The target was an N-acetyltransferase from Bacillota.

Target sequence: MKNPSVTIGGWKPHSNINTSIEVLNEYIESDERWAVELKDTGKVIGSIRVYPDNNRGKLFAKTINYVLSEDYWGNGYMTEAVKRIIEYLFEELNIDLLSAFHYPNNDQSKKVLEKCGFEYEITIEQGSTRYDGQVFDAVCYSILNSDYFQNKLL

Starting binder, a 68-residue minibinder: MFTEPQIDVLETIKILQPDPEDEEFQDLLDEAEAIVDSGGDPDEFIETIDRLNQLLKERGGPSLDDQI

Here is the predicted structure of the unmutated complex.
């Protein structure tokens, strides 16, 4: 990868994560948030959140969501940032599955998810509720641990 | 009790705020937090979030409408 165009505020890339049972349990339940910043100016252009996916039974699963200013769409910024988070989740935390969803007709989110290696999973009718109570279908995607590492070899 | 999506948007707005010296923004953010802390009216919370989102747009930053 060439020099990154964005940084993740509060992010400690390649951190030495202690894998003891106590520390691992903290990461299973963690709810982490980061700013996405332009590298050259430090301007916050978006954010990323990763939190537990409790719909996966015994799996160590996380869900990711994100915001990116419309002014910065189409430049690969969110794809760059999300790939860095995906690397952390699979390579450092060794999660089993990463999920994401978008609302219907969200072509920009679809493109980011596909570029990051997510595969379509299912659309859940009325599966998401927005902060104002509006209900939408949830278009769901995921990455499996085995698929992440297989694709890394390519 | 407030829903997980309502808490999520409040925490997202805190990250998106570009200027900690923006008194109008900070006052509204304090109001939203106070409504949550007191177990107040969810409709007042939603209205306050909508005003915060409008300020984000007016200041040229990322907003909740940019969730992708």
């Amino acid at each position: 990868m060439k020099n990154p165009s964005v940084t993740i505020g509060g992010w400690k890339p390649h951190s030495n994560i202690n894998t003891s049972i106590e520390v691992l349990n903290e990461y299973i339940e963690s709810d982490e948030r980061w700013a996405v910043e332009l590298k050259d100016t430090g301007k916050v252009i978006g954010s990323i959140r990763v939190y537990p996916d409790n719909n996966r039974g015994k799996l160590f699963a996380k869900t990711i969501n994100y915001v990116l200013s419309e002014d910065y769409w189409g430049n690969g910024y969110m794809t760059e940032a999300v790939k860095r988070i995906i690397e952390y989740l699979f390579e450092e935390l060794n999660i089993d599955l990463l999920s994401a969803f978008h609302y219907p007709n969200n072509d920009q989110s679809k493109k980011v998810l596909e570029k990051c290696g997510f595969e379509y999973e299912i659309t859940i009718e009325q599966g998401s509720t927005r902060y104002d109570g509006q209900v939408f279908d949830a278009v769901c995607y995921s990455i499996l641990n085995s698929d992440y590492f297989q694709n890394k070899l390519l | 009790m407030f829903t997980e999506p309502q808490i999520d948007v409040l925490e997202t707005i805190k990250i998106l705020q570009p200027d900690p010296e923006d008194e109008e923004f900070q006052d509204l953010l304090d109001e939203a937090e106070a409504i949550v802390d007191s177990g107040g009216d969810p409709d007042e919370f939603i209205e306050t979030i909508d005003r915060l989102n409008q300020l984000l747009k007016e200041r040229g930053g990322p907003s909740l409408d940019d969730q992708i």

The site covered a stretch of the target's strands, including Arg33, Arg49 and Asn65 to Leu68, along with Tyr131, Asp132 and residues from Phe101 to Ser109. The binder approached it with its first and third helices and its C-terminal tail. All structures and binding effects described here were computed, and none was measured.

The first design combined Q67M and I68Q and was predicted to bind more avidly than the starting binder. Both mutations lay at the tip of the tail. Met67 stayed against the target's Val67, whereas Gln68 left the largely hydrophobic surroundings of Ile68 (target Tyr66, Leu68, Trp73 and Met78), touched Asn65, and hydrogen-bonded through its backbone to Tyr103 and Asn106. A polar terminus may have suited this alternative placement. The design became the incumbent.

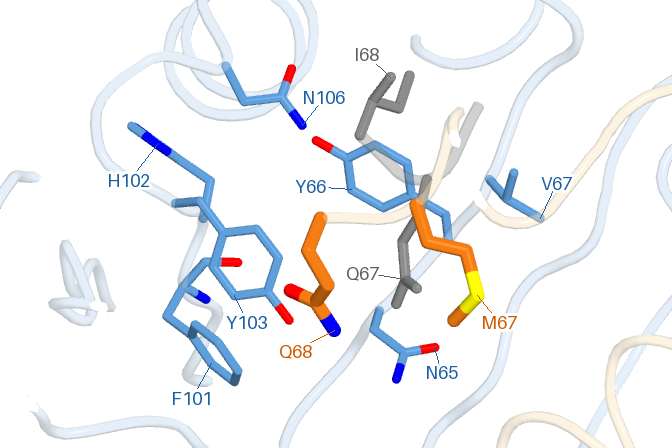
I68Q and Q67M near target Asn65, Val67, Tyr103 and Asn106, with old side chains gray, new ones orange and target residues blue. Each close-up shows one of several predicted models, with close polar atoms joined by dashes; the discussion ignores those that don't recur across predictions.

With E4D and P5A, predicted affinity improved over the incumbent. In the first helix, Asp4 kept the salt bridge to the target's Arg49, although it lay near the like-charged Asp31. Ala5, like the proline, only grazed target residues Thr129 to Tyr131. The contacts did not explain the gain. Both mutations were carried forward.

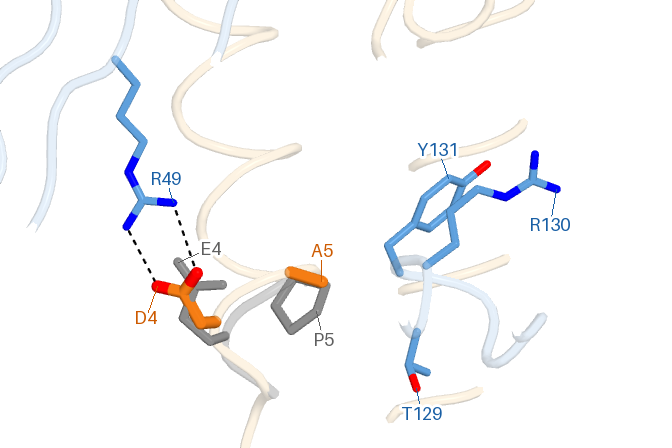
E4D and P5A beside target Arg49, Thr129, Arg130 and Tyr131.

The model indicated that E11S with Q68E greatly weakened the interface. Ser11 still touched the target's Arg33, but without a complementary charge. Glu68 lost the glutamine's contacts with target Phe101, Tyr103 and Asn106 and lay against Tyr66 instead. The binder's Asp4 also lost its salt bridge. Either change in charge could have been responsible.

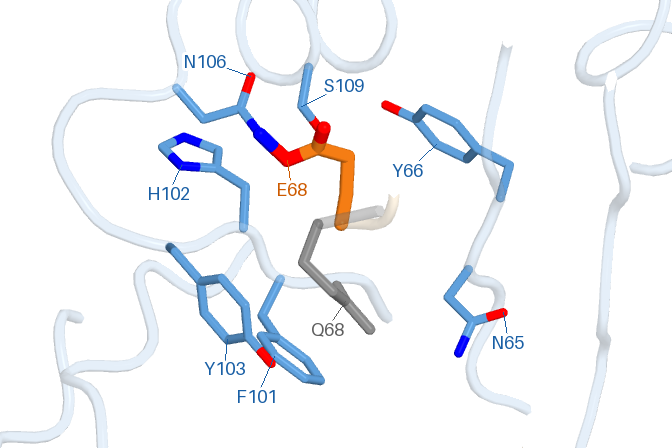
Q68E among target Tyr66, Phe101, Tyr103 and Asn106.

Carrying D8H and E11K, the binder was expected to bind less avidly. Asp8, in the first helix, had formed salt bridges with the target's Arg33 and Arg49 and a hydrogen bond with Asn65. His8 only hydrogen-bonded to Arg33 and leaned on Arg49, while Lys11 put a positive charge beside Arg33. This basic patch probably favored acidic partners.

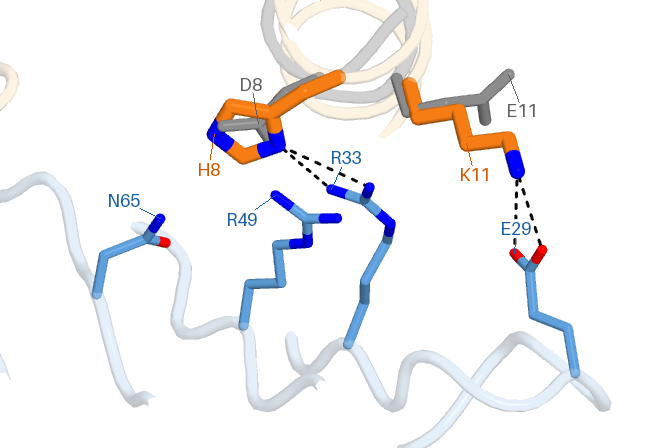
D8H and E11K facing target Arg33, Arg49 and Asn65.

Predicted affinity fell sharply with D8E and I49S. Glu8 still reached the target's Arg49 and Asn65 but no longer paired with Arg33, and the binder's Asp4 lost its salt bridge. In the third helix, Ser49 offered the target's Tyr131 less nonpolar surface than isoleucine had. The longer acid, the smaller neighbor for the ring, or both may have been costly.

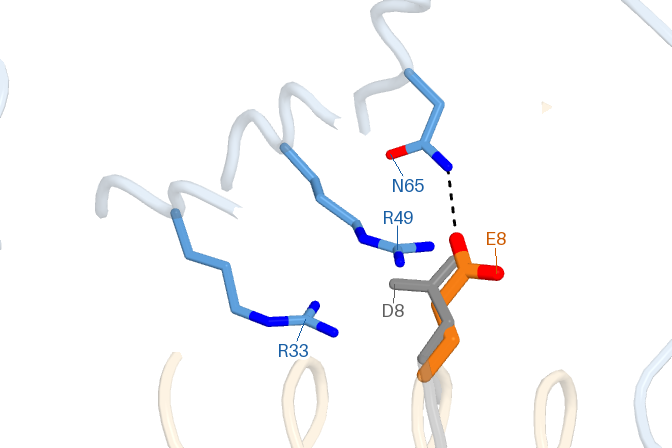
D8E with target Arg33, Arg49 and Asn65.

In the model, I49V with G61S left the interface about as strong as before. Val49 remained against the target's Tyr131, suggesting that a smaller branched hydrophobe was sufficient. Gly61, in a loop, had only brushed the target's Ser69, and Ser61 made no lasting contact. The incumbent was retained.

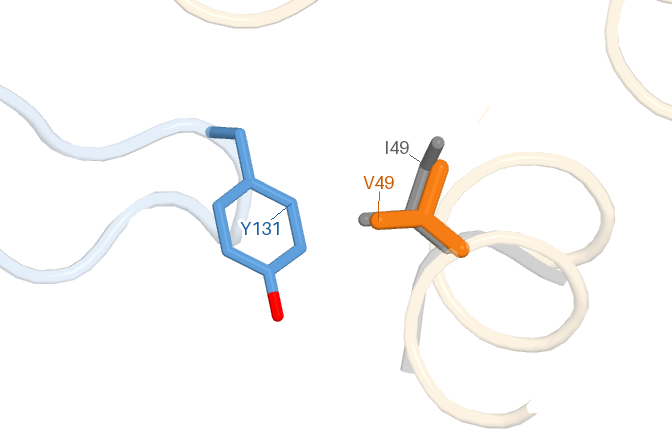
I49V next to target Tyr131.

With D66S and M67V, the binder was predicted to hold the target less tightly. In the tail, Ser66 stayed near the target's Leu68 and Trp73 but lost Ser69 and a hydrogen bond to the backbone of Glu70. The binder's Val67 exchanged contact with the target's Val67 for a backbone hydrogen bond to Asn106. Binder Gln68 no longer rested on target Phe101 and Tyr103, which may have outweighed relief from the repulsion with Glu70.

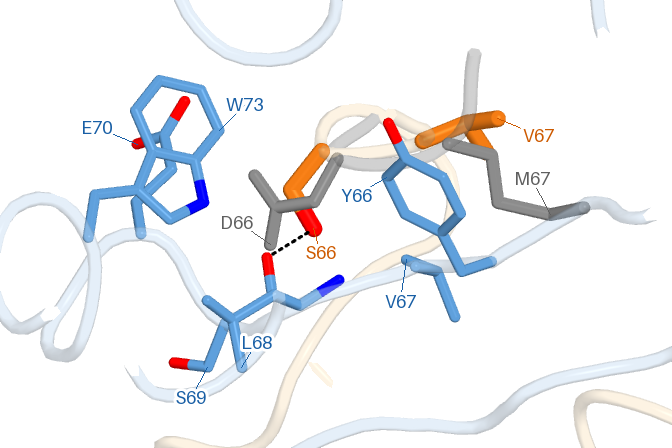
D66S and M67V along target Val67 to Glu70 and Trp73.

For D8Y with P62T, computed affinity diminished. Tyr8 lay against the target's Arg49 and Asn65 but formed none of the aspartate's salt bridges, again pointing to a need for negative charge. Thr62, in the loop before the tail's tip, kept the proline's contact with target Ser69 and lost Ile45.

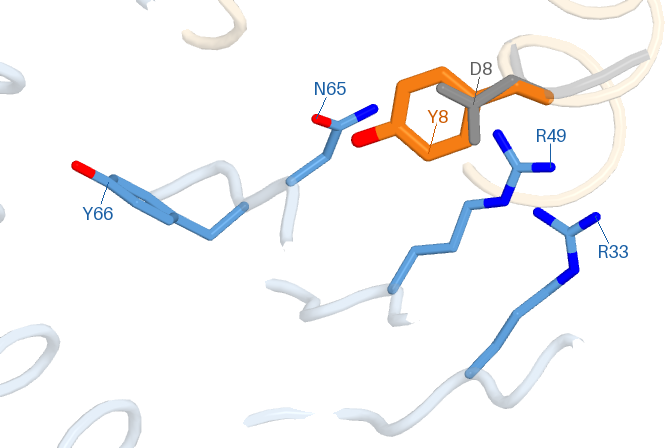
D8Y against target Arg33, Arg49 and Asn65.

The model showed a much weaker interface for D4N with E11Y. Neutral Asn4 lost the salt bridge to the target's Arg49 and found no stable replacement. Tyr11 kept contact with target Arg33 and added Ile28, but that extra surface apparently could not offset the removal of acids facing the arginines.

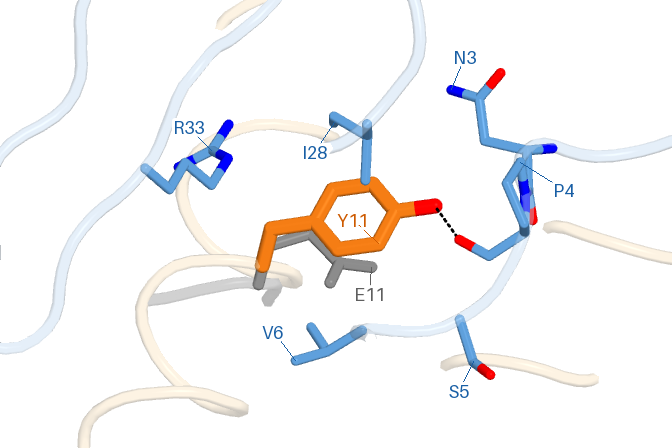
E11Y near target Ile28 and Arg33.

A binder bearing Q6A and L64F was expected to bind less well. Gln6, in the first helix, had rested on the target's Tyr131 and hydrogen-bonded to its backbone, whereas Ala6 scarcely reached it. From the tail, Phe64 engaged that tyrosine more fully than leucine had, but may not have compensated for the lost amide.

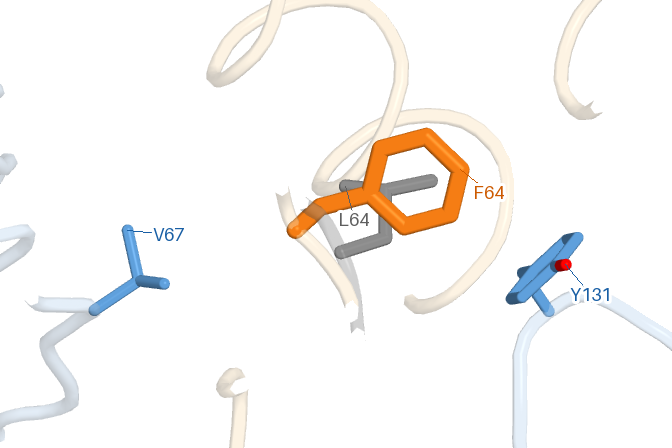
L64F between target Val67 and Tyr131.

V9A with I15W lowered predicted affinity. Ala9 still touched the target's Tyr131, though with a smaller side chain. Further along the first helix, Trp15 kept target Arg33 and Ala35 and traded Ser47 for Trp34. The tail also lost contact with target Trp73 and Tyr103, so the bulky ring may have shifted the binder.

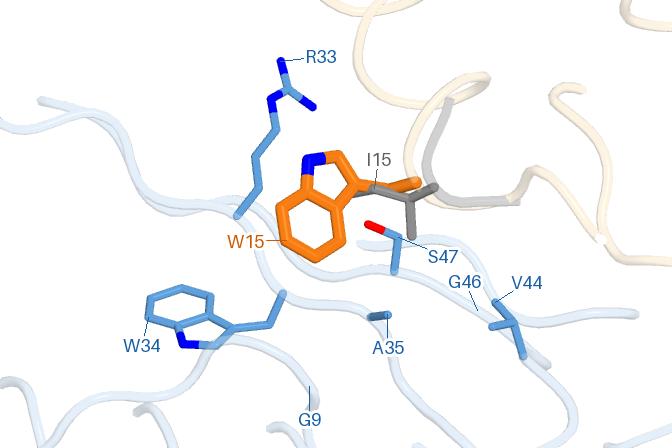
I15W over target Arg33, Trp34, Ala35 and Ser47.

The model indicated that I46T with M67E weakened the interface. Thr46, in the third helix, still met the target's Asp132, and Glu67 kept target Val67 while adding a backbone hydrogen bond to Asn106. The losses appeared elsewhere: the binder's Gln6 and Asp8 gave up hydrogen bonds, and its Gln68 left target Phe101. Neither mutation could be singled out.

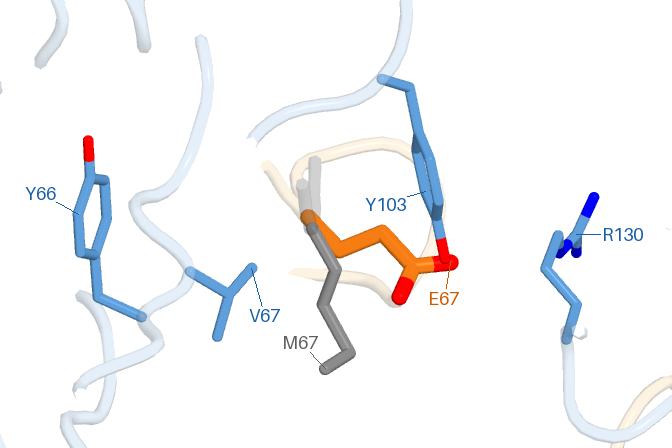
M67E near target Tyr66, Val67, Tyr103 and Arg130.

With P18K and D66N, the binder was predicted to bind more avidly. Lys18, in the loop after the first helix, reached the target's Val44, where proline had made no consistent contact. Asn66 left the target's Leu68, Ser69, Glu70 and Trp73 for Asn106, and the binder's Gly60 and Pro62 gained contacts along target Val67 to Ser69. Because the earlier Ser66 had also removed the charge, the repositioned tail or the lysine seemed a likelier explanation than charge relief alone. This design became the incumbent.

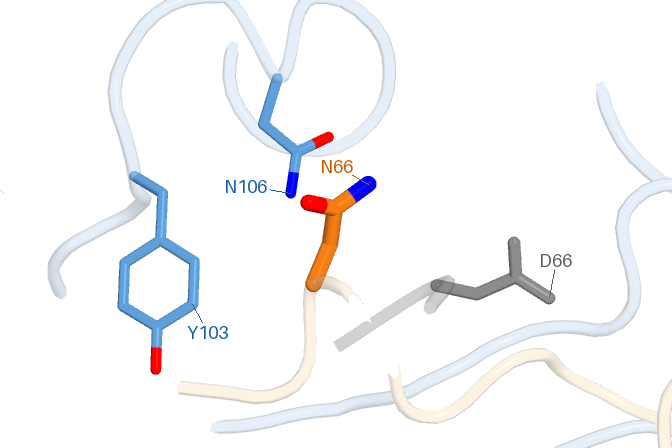
D66N near target Tyr103 and Asn106, with the old binder laid onto the new pose.

Predicted affinity was essentially retained with E21D and I46V. Neither acid at binder loop position 21 engaged the target consistently. Val46 kept the target's Asp132 and added Tyr131, without evident benefit. The incumbent was unchanged.

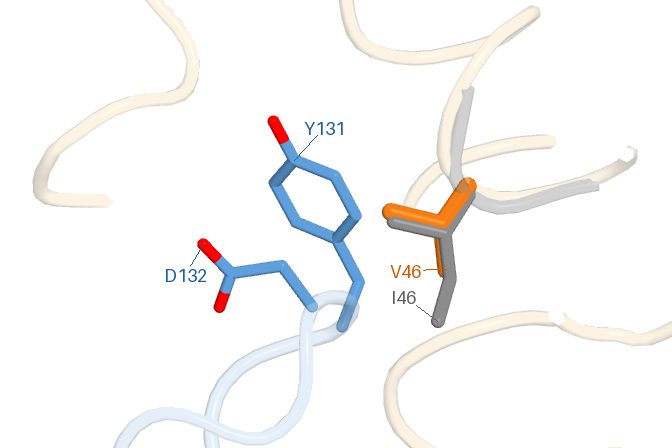
I46V beside target Tyr131 and Asp132.

In the model, A5T with I15F weakened the interface substantially. Thr5 pressed on the target's Arg130 and Tyr131, which alanine had only grazed, and Phe15 added Trp34 to its neighbors Arg33 and Ala35. However, the tail lost its backbone hydrogen bonds to target Arg130 and Tyr103 and its contact with Asn106. Extra bulk on the first helix may have disturbed the tail's seating.

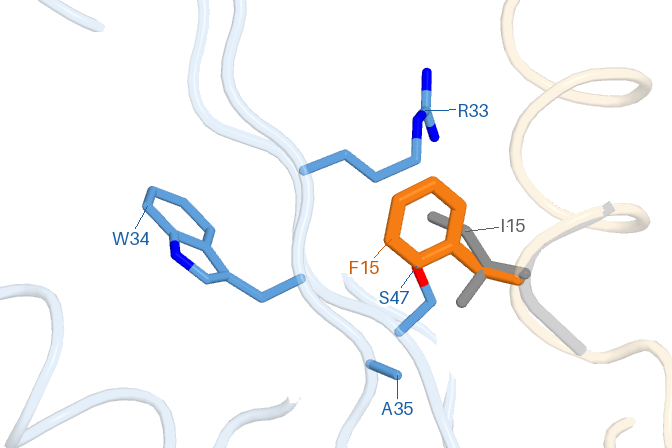
I15F over target Arg33, Trp34, Ala35 and Ser47.

With D4E and I46V, the binder was expected to bind much as before. Glu4 preserved the salt bridge to the target's Arg49, and Val46 again touched target Tyr131 and Asp132. Either acid appeared adequate at position 4. Neither mutation was kept.

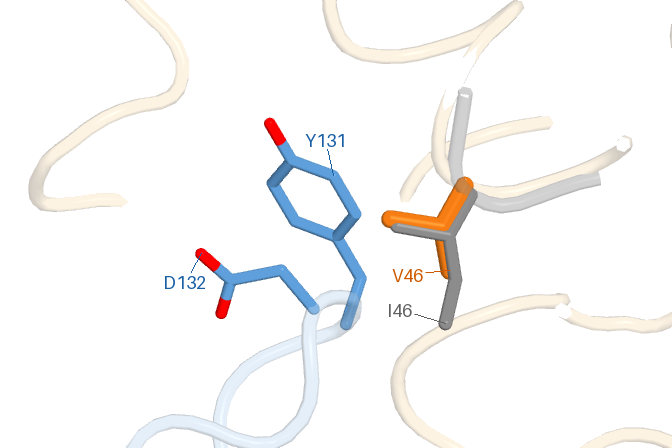
I46V with target Tyr131 and Asp132.

I46L with N53H also left computed affinity about level. Leu46 moved from the target's Asp132 to Tyr131, which His53, like the asparagine, only skimmed. New contacts from the binder's Ala5 and Met67 may have balanced the loss of hydrogen bonds from its Asp50 and Met67. The incumbent stood.

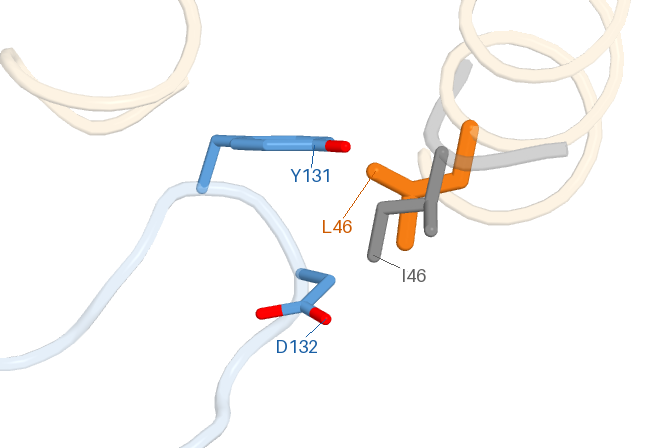
I46L near target Tyr131 and Asp132.

The best design overall was the one that introduced P18K and D66N, on top of E4D, P5A, Q67M and I68Q. It was predicted to bind far better than the starting binder, and its interface was modelled with confidence.

Final sequence: MFTDAQIDVLETIKILQKDPEDEEFQDLLDEAEAIVDSGGDPDEFIETIDRLNQLLKERGGPSLDNMQ

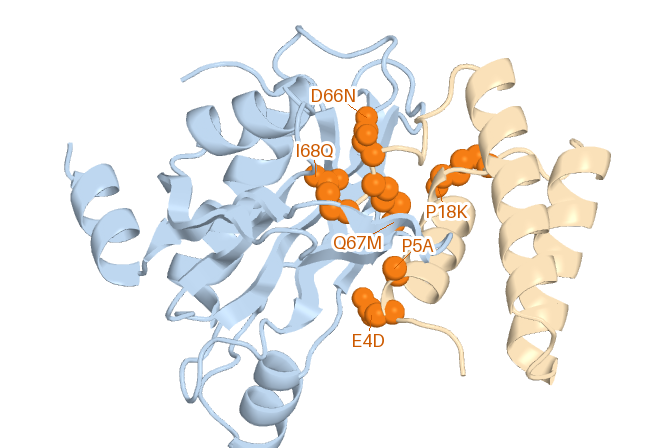
The final complex, with the target pale blue, the binder pale orange and side chains differing from the start as orange spheres.

Because mutations came in pairs, individual preferences remained inferences. The predictions favored an acidic first helix facing the target's Arg33 and Arg49, with aspartate at binder position 8, either acid at 4 and glutamate at 11. Around the target's Tyr131, they favored hydrogen bonds from binder Gln6 and Asp50 and branched hydrophobes at 9 and 49, while position 46 tolerated isoleucine, valine or leucine. They also favored alanine at 5, isoleucine at 15, Lys18 against target Val44, Pro62 against target Val67 to Ser69, and a tail ending in the uncharged side chains of Asn66, Met67 and Gln68, reaching the target from Phe101 to Ser109. Designs were predicted to bind less well when they removed the first helix's acids, placed an aromatic ring at 15, put alanine or serine in place of the residues gripping Tyr131, or introduced glutamate at 67 or 68.